# Recognition of Venturia Gb by a nanobody

The surface of Venturia Gb covered by this nanobody was built mostly from helices, with aromatic side chains set among glutamines and lysines and a glycine-containing loop alongside. All structures and outcomes described here were computed, and none was measured.

Target sequence: MSIQEKYDDAYKNAKNLKGGDQQDQLDFYGWAKVASGADFAEAKRPGGFDFQGKYKYGAWEKVVMAGLSKERAQEEYVKRFEELKNKHGLKA

Starting nanobody: DVQLQASGGGSVQAGGSLRLSCVASQNIYQFFSLGWYRQVPGSQRERVALIILGKIIYAGSVEGRFTISRDNAKNSIYLQMNNLKPEDSAVYYCRATSLDDYWGQGTQVTVSS

Predicted complex (target, then binder):
Amino acid sequence: MSIQEKYDDAYKNAKNLKGGDQQDQLDFYGWAKVASGADFAEAKRPGGFDFQGKYKYGAWEKVVMAGLSKERAQEEYVKRFEELKNKHGLKA
Amino acid sequence: DVQLQASGGGSVQAGGSLRLSCVASQNIYQFFSLGWYRQVPGSQRERVALIILGKIIYAGSVEGRFTISRDNAKNSIYLQMNNLKPEDSAVYYCRATSLDDYWGQGTQVTVSS
């Protein structure tokens, strides 16, 4: 399977992971924004009381500032998904 | 597909207590944010209490009176509401956030003076 196909599968199935933590969800979010080709320059800055938006923005920014390409972000997403799947399982 | 089911609302006298529950259809440790919001007719939904990456944030109007908590084993979040006031009357909604946002259907809280 191509990396794009592996990423698409992992993205579809991430909600079915039996384990992981809150930081894993933010890491997935940041990688997914870059992996989908979203443009951080057009990202809306969250308002002062939008705490969920602040964490999402920060997670996306972290991946952008690390310089990850679309393909590298897909690879990181798939790697973490497989680690969590191996550790905790995947529900049908 | 994530579903949240809120319960525990009802009518109480001012000064009373209620405990709200919200049960998720999947493991809640996968959400980076879990919270309770409330809405009165004609107003915007407002944040009441939030757990976000283990940090707890309360609206100023409820701090010291309300306590948010979670039980990962039961896929549940709770809101313990003490010393209730008539201005706390609202529909209370639970919210869970990951890549997407999920909202419960709401549970009515009515506080009589």

Residues are numbered sequentially along each chain, not by an antibody convention. At the start, the binder's CDR1 loop ran beside target residues L17 to Q22, CDR2 covered target F51 and Y55, and CDR3 reached target Y11 and Y29. Target Q52 formed hydrogen bonds with binder S33, Y37 and R95. Each variant was made from the working design, the best so far, and compared with it.

## S33A/L50V

Introduced into the binder, S33A/L50V lowered the predicted affinity. S33 in CDR1 had hydrogen-bonded to target Q52, and L50 in CDR2 had rested against target F51. Both side chains became smaller, but the complex could not be modelled reliably, and this variant did not separate their effects.

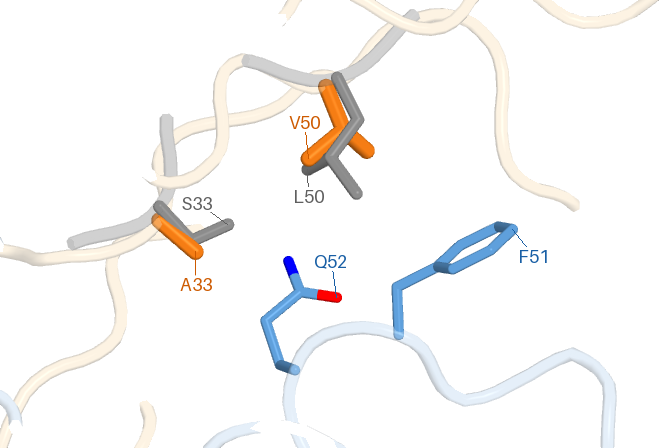
S33A/L50V beside target F51 and Q52, with old side chains in gray, new ones in orange and target residues in blue. These views use one predicted model apiece and draw its polar contacts as dashes; the discussion ignores those that don't recur across predictions.

## F32L/L53Y

For F32L/L53Y, the computed verdict was an impaired binder. F32 in CDR1 had lain among target Q22, L26, Q52, Y55 and K56, sharing part of that patch with L53 in CDR2. No dependable pose emerged. Loss of the ring at 32 or addition of a hydroxyl at 53 may have been responsible.

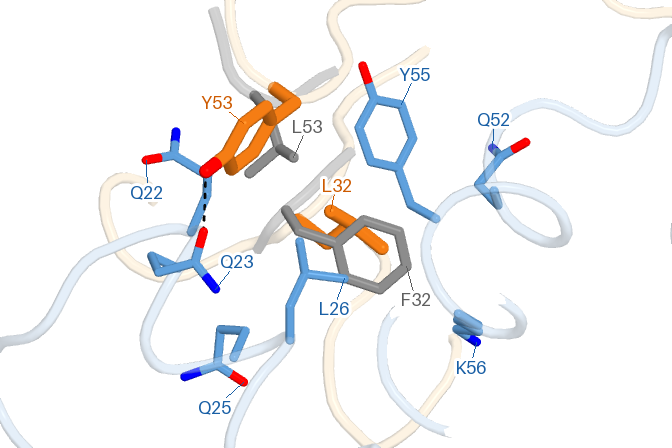
F32L/L53Y near target Q22, L26, Q52, Y55 and K56.

## F32Y/L99I

Swapping in F32Y/L99I was predicted to weaken binding. The mutations added a hydroxyl to the well-surrounded F32 ring and moved the branch point of L99, the CDR3 residue touching target Y11 and Y29. Either could have disturbed the fit, but the binder's placement was too uncertain to tell. The starting sequence remained the working design.

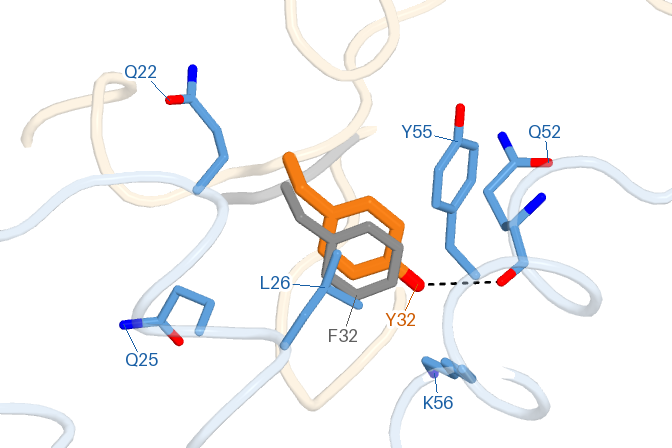
F32Y among target Q22, L26, Q52, Y55 and K56.

## T97D/L99Q

In the predictions, T97D/L99Q looked like a far better binder than the working design. In CDR3, D97 lay against target Q52, as threonine had. Q99 kept the contact with target Y11, exchanged target Y29 for F28 and Y77, and hydrogen-bonded to Y77. Binder S98 also met target Q25, while some contacts elsewhere lapsed, including the backbone hydrogen bond from L53 to target Q22.

Glutamine can lie against aromatic rings while offering an amide to a tyrosine hydroxyl, which plausibly suited this site, although D97 may also have contributed. Both mutations were carried forward.

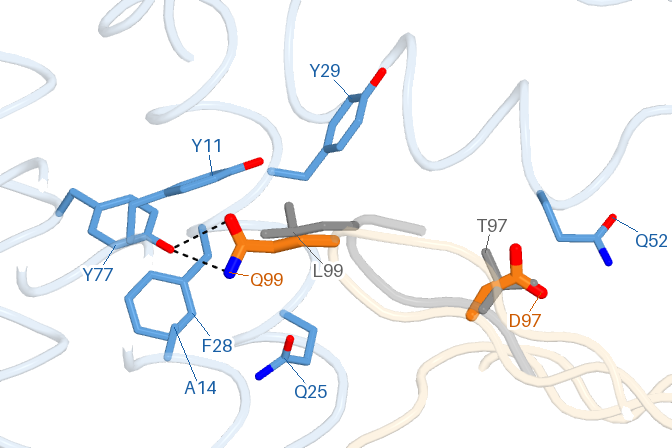
T97D/L99Q with target Y11, F28, Y29, Q52 and Y77.

## Q99I

The Q99I substitution reduced the predicted affinity. Isoleucine touched target Y11 and Y29 and made a backbone hydrogen bond to target K56, but gave up F28 and Y77. New CDR1 contacts did not compensate. Since D97 was unchanged, the result suggested that glutamine's reach and polar tip mattered in their own right.

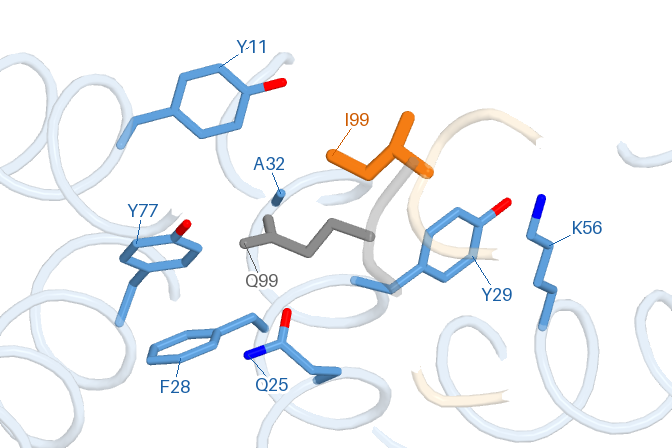
Q99I near target Y11, F28, Y29, K56 and Y77.

## Y29F

Introduced into CDR1, Y29F left the predicted affinity about the same. Binder Y29 had touched target G20, whereas phenylalanine spread across K18, G19 and G20. Neither the hydroxyl nor broader coverage of this loop seemed to count for much, and the mutation was not kept.

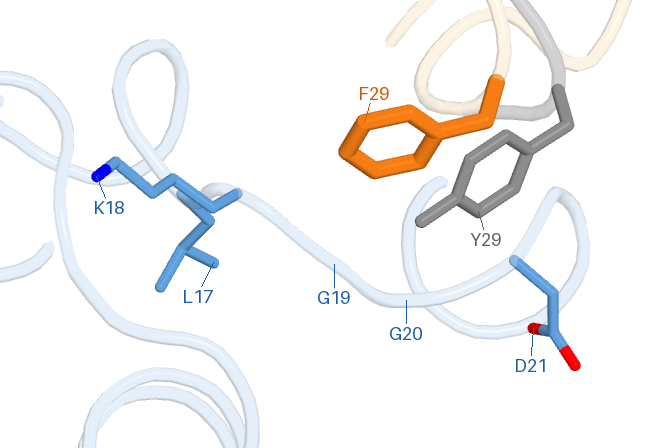
Binder Y29F beside target residues L17 to D21.

## L50I

The computed verdict on L50I was a roughly equivalent binder. Leucine had contacted target F51 and Q52, and isoleucine retained only F51. Binder S33 and R95 settled against target Q52, while framework R47 lost its hydrogen bond to the backbone of target F49. These shifts may have cancelled out, and leucine stayed.

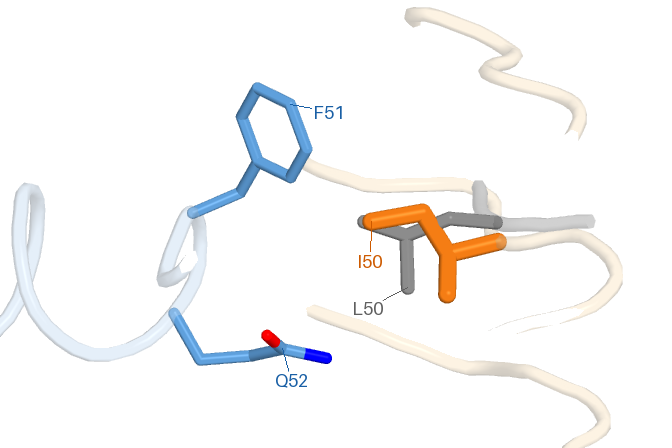
L50I next to target F51 and Q52.

## I52F

Swapping in I52F was expected to leave a far weaker binder. I52 in CDR2 had fitted against target F51, Q52 and Y55, and with phenylalanine no reliable arrangement of the complex was found. A reasonable inference is that this space could hold a compact branched side chain but not a rigid ring.

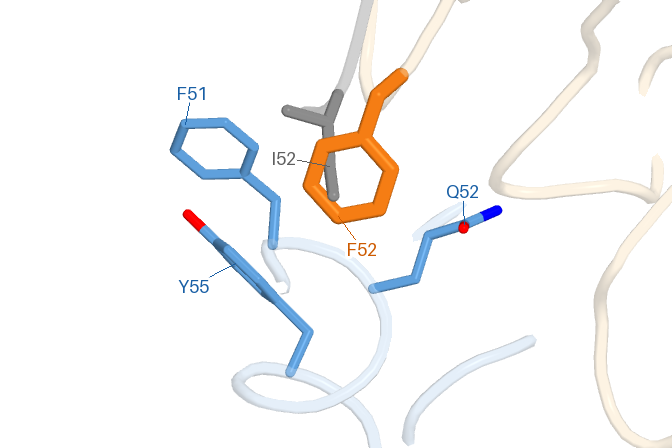
I52F with target F51, Q52 and Y55.

## Y29F/I57F

As modelled, Y29F/I57F looked like a worse binder than the working design. Binder F29 again covered target K18 to G20. In CDR2, I57 had leaned on target F51, but F57 found no lasting partner. Because Y29F alone had been neutral, the lost contact at 57 was the likelier cause.

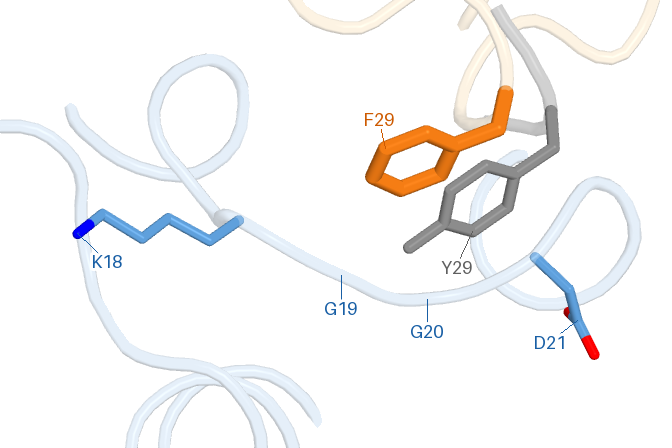
Binder Y29F alongside target K18, G19, G20 and D21.

## F32Y/I57T

The F32Y/I57T pair reduced the computed affinity. Y32 stayed against target Q22, L26 and K56 but lost Q52. T57 still touched target F51, though with a smaller, more polar side chain. Hydrogen bonds from binder Q30 and R47 to the target backbone also disappeared. Added polarity at either position could have been costly. F32Y had now appeared in two unfavorable pairs, without being tested alone.

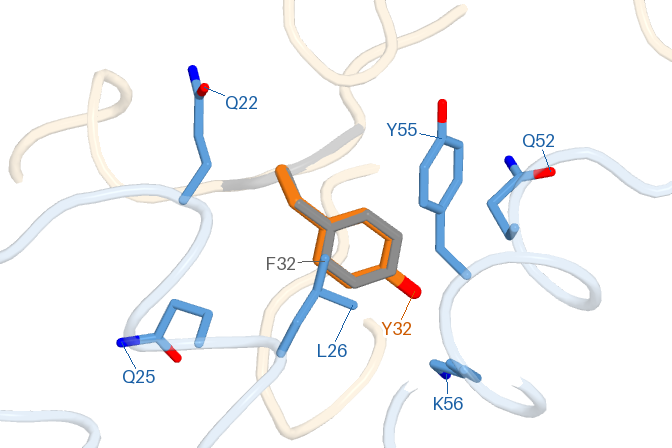
F32Y with target Q22, L26, Q52 and K56.

## Q30S/R95Y

Introduced together, Q30S/R95Y severely compromised the predicted affinity. Q30 in CDR1 had hydrogen-bonded to the backbone of target L17 and touched G19, while R95 in CDR3 only grazed target Q52. Serine may have been too short to reach the loop, or tyrosine too bulky beside Q52. Without a trustworthy model, the cause stayed unresolved.

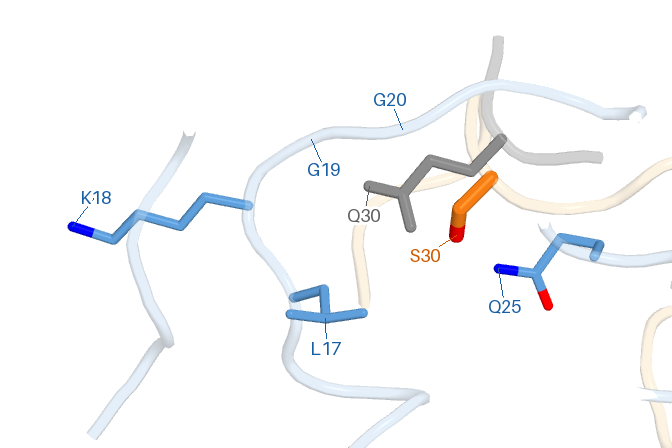
Q30S near target L17, K18, G19 and Q25.

## I57L/S98Y

For I57L/S98Y, the predicted verdict was a greatly impaired binder. L57 preserved the contact with target F51. Y98 in CDR3 kept serine's contact with target Q25, hydrogen-bonded to it and reached A14, and the CDR2 backbone gained hydrogen bonds to target Q22. These contacts did not explain the result, a reminder that a busier interface need not be a better one.

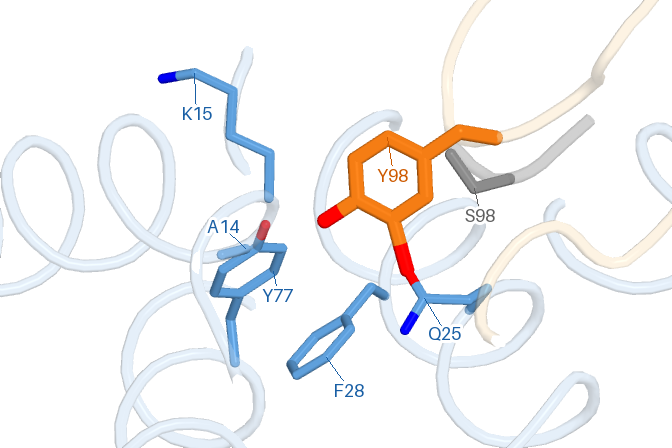
S98Y with target A14, K15, Q25, F28 and Y77.

## L53F

Swapping in L53F was predicted to make a stronger binder. Phenylalanine met the same target residues as leucine: Q22, L26 and Y55. Its broad, nonpolar ring probably covered that patch more fully. The earlier tyrosine at this position had come with F32L, so it gave no clean comparison between the two rings. L53F joined the working design.

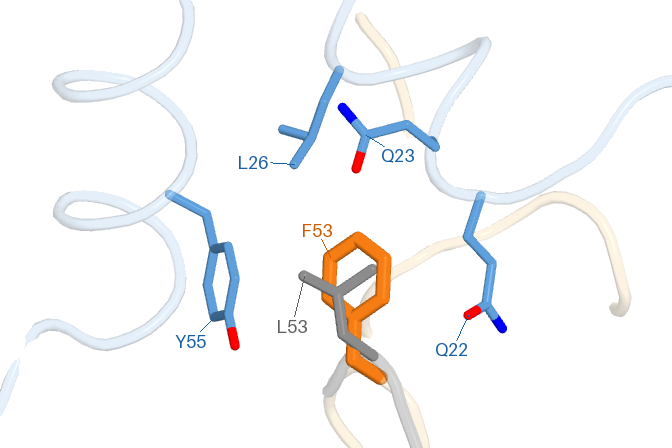
L53F beside target Q22, Q23, L26 and Y55.

## Q99V

The modelled Q99V variant looked like a far worse binder than the working design. Q99 had contacted target Y11, F28, Y29 and Y77, with a hydrogen bond to Y77 and another from its backbone to target Q25. Valine retained Y11, F28 and Y29 but lost Y77 and the hydrogen bonds. As with isoleucine, hydrophobic contact apparently could not replace a longer side chain ending in an amide.

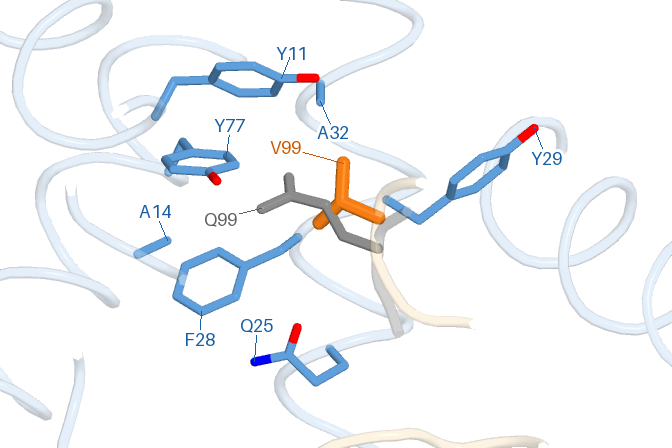
Q99V among target Y11, Q25, F28, Y29 and Y77.

## Y29E/S98A

The Y29E/S98A substitutions enhanced the predicted affinity. By this stage binder Y29 only brushed the target loop and Q22, and E29 made just a glancing contact with Q22. A98 lay against target Q25, as serine had, and binder D1 gained a contact with target K15.

Alanine may have fitted without a hydroxyl to satisfy, or glutamate may have complemented the target's nearby lysines, but the contacts established neither explanation. Both mutations were kept.

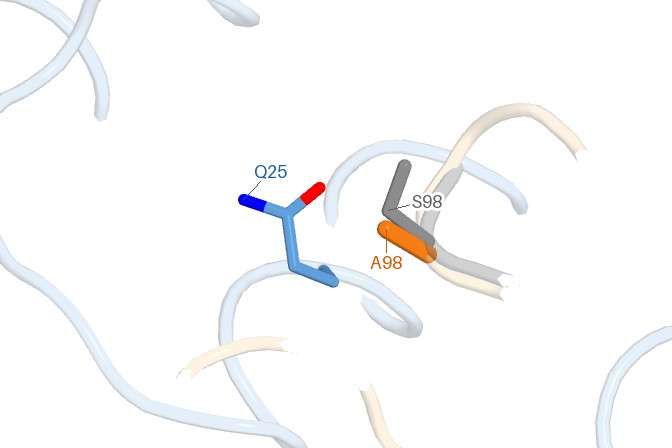
S98A next to target Q25.

## S33A

Introduced alone, S33A improved the predicted affinity and was retained. Alanine gave up serine's hydrogen bond to target Q52 while staying in contact with it. Q52 had other partners in binder Y37 and D97, so the serine hydroxyl may not have repaid the cost of removing it from water. The earlier decline with S33A/L50V could therefore have reflected L50V or the different surrounding sequence.

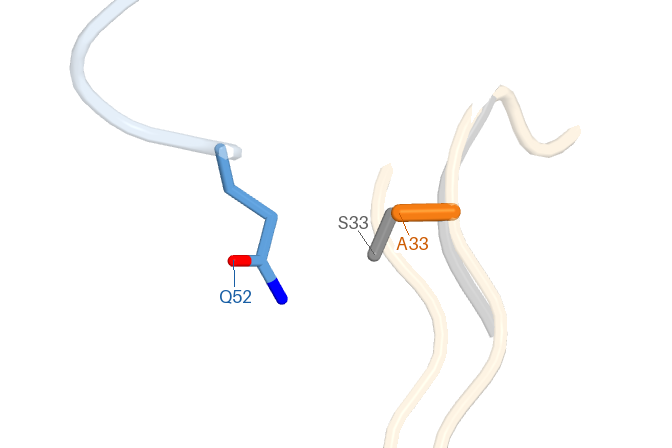
S33A beside target Q52.

## The resulting design

The best design combined Y29E/S33A/L53F/T97D/S98A/L99Q. It was predicted to bind far better than the starting nanobody, and its interface was modelled with confidence.

Final sequence: DVQLQASGGGSVQAGGSLRLSCVASQNIEQFFALGWYRQVPGSQRERVALIIFGKIIYAGSVEGRFTISRDNAKNSIYLQMNNLKPEDSAVYYCRADAQDDYWGQGTQVTVSS

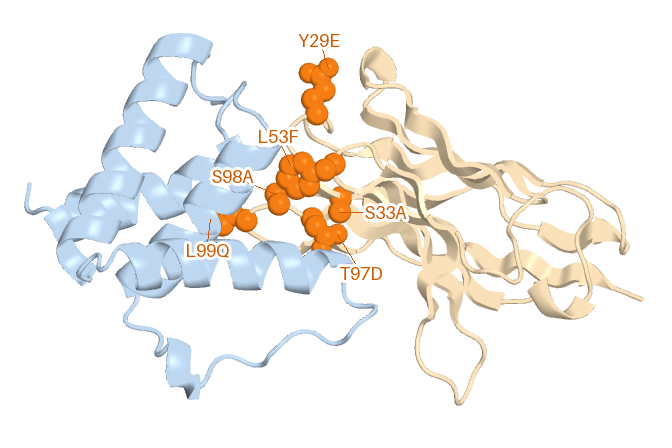
The whole final complex, with the target in pale blue, the binder in pale orange and side chains that differ from the start as orange spheres.

## What Gb asked of a binder

The predictions favored nonpolar side chains of the appropriate size over target L26, F51 and Y55: phenylalanine at binder positions 32 and 53, isoleucine at 52 and 57, and leucine or isoleucine at 50. Around target Q52, they favored a small alanine at 33, with hydrogen bonds supplied by binder Y37 and D97.

In CDR3, the clearest preference was for glutamine at 99, lying among the target's aromatic rings and hydrogen-bonding to Y77. The best design placed alanine beside it at 98 and held target K56 through backbone hydrogen bonds and a salt bridge from binder D101. Binder position 29 was peripheral and did not need a ring.

The predictions argued against phenylalanine at 52 and isoleucine or valine at 99. On the less direct evidence of paired mutations, they also discouraged replacing F32 or I57, shortening Q30 or L50, and placing tyrosine at 95 or 98.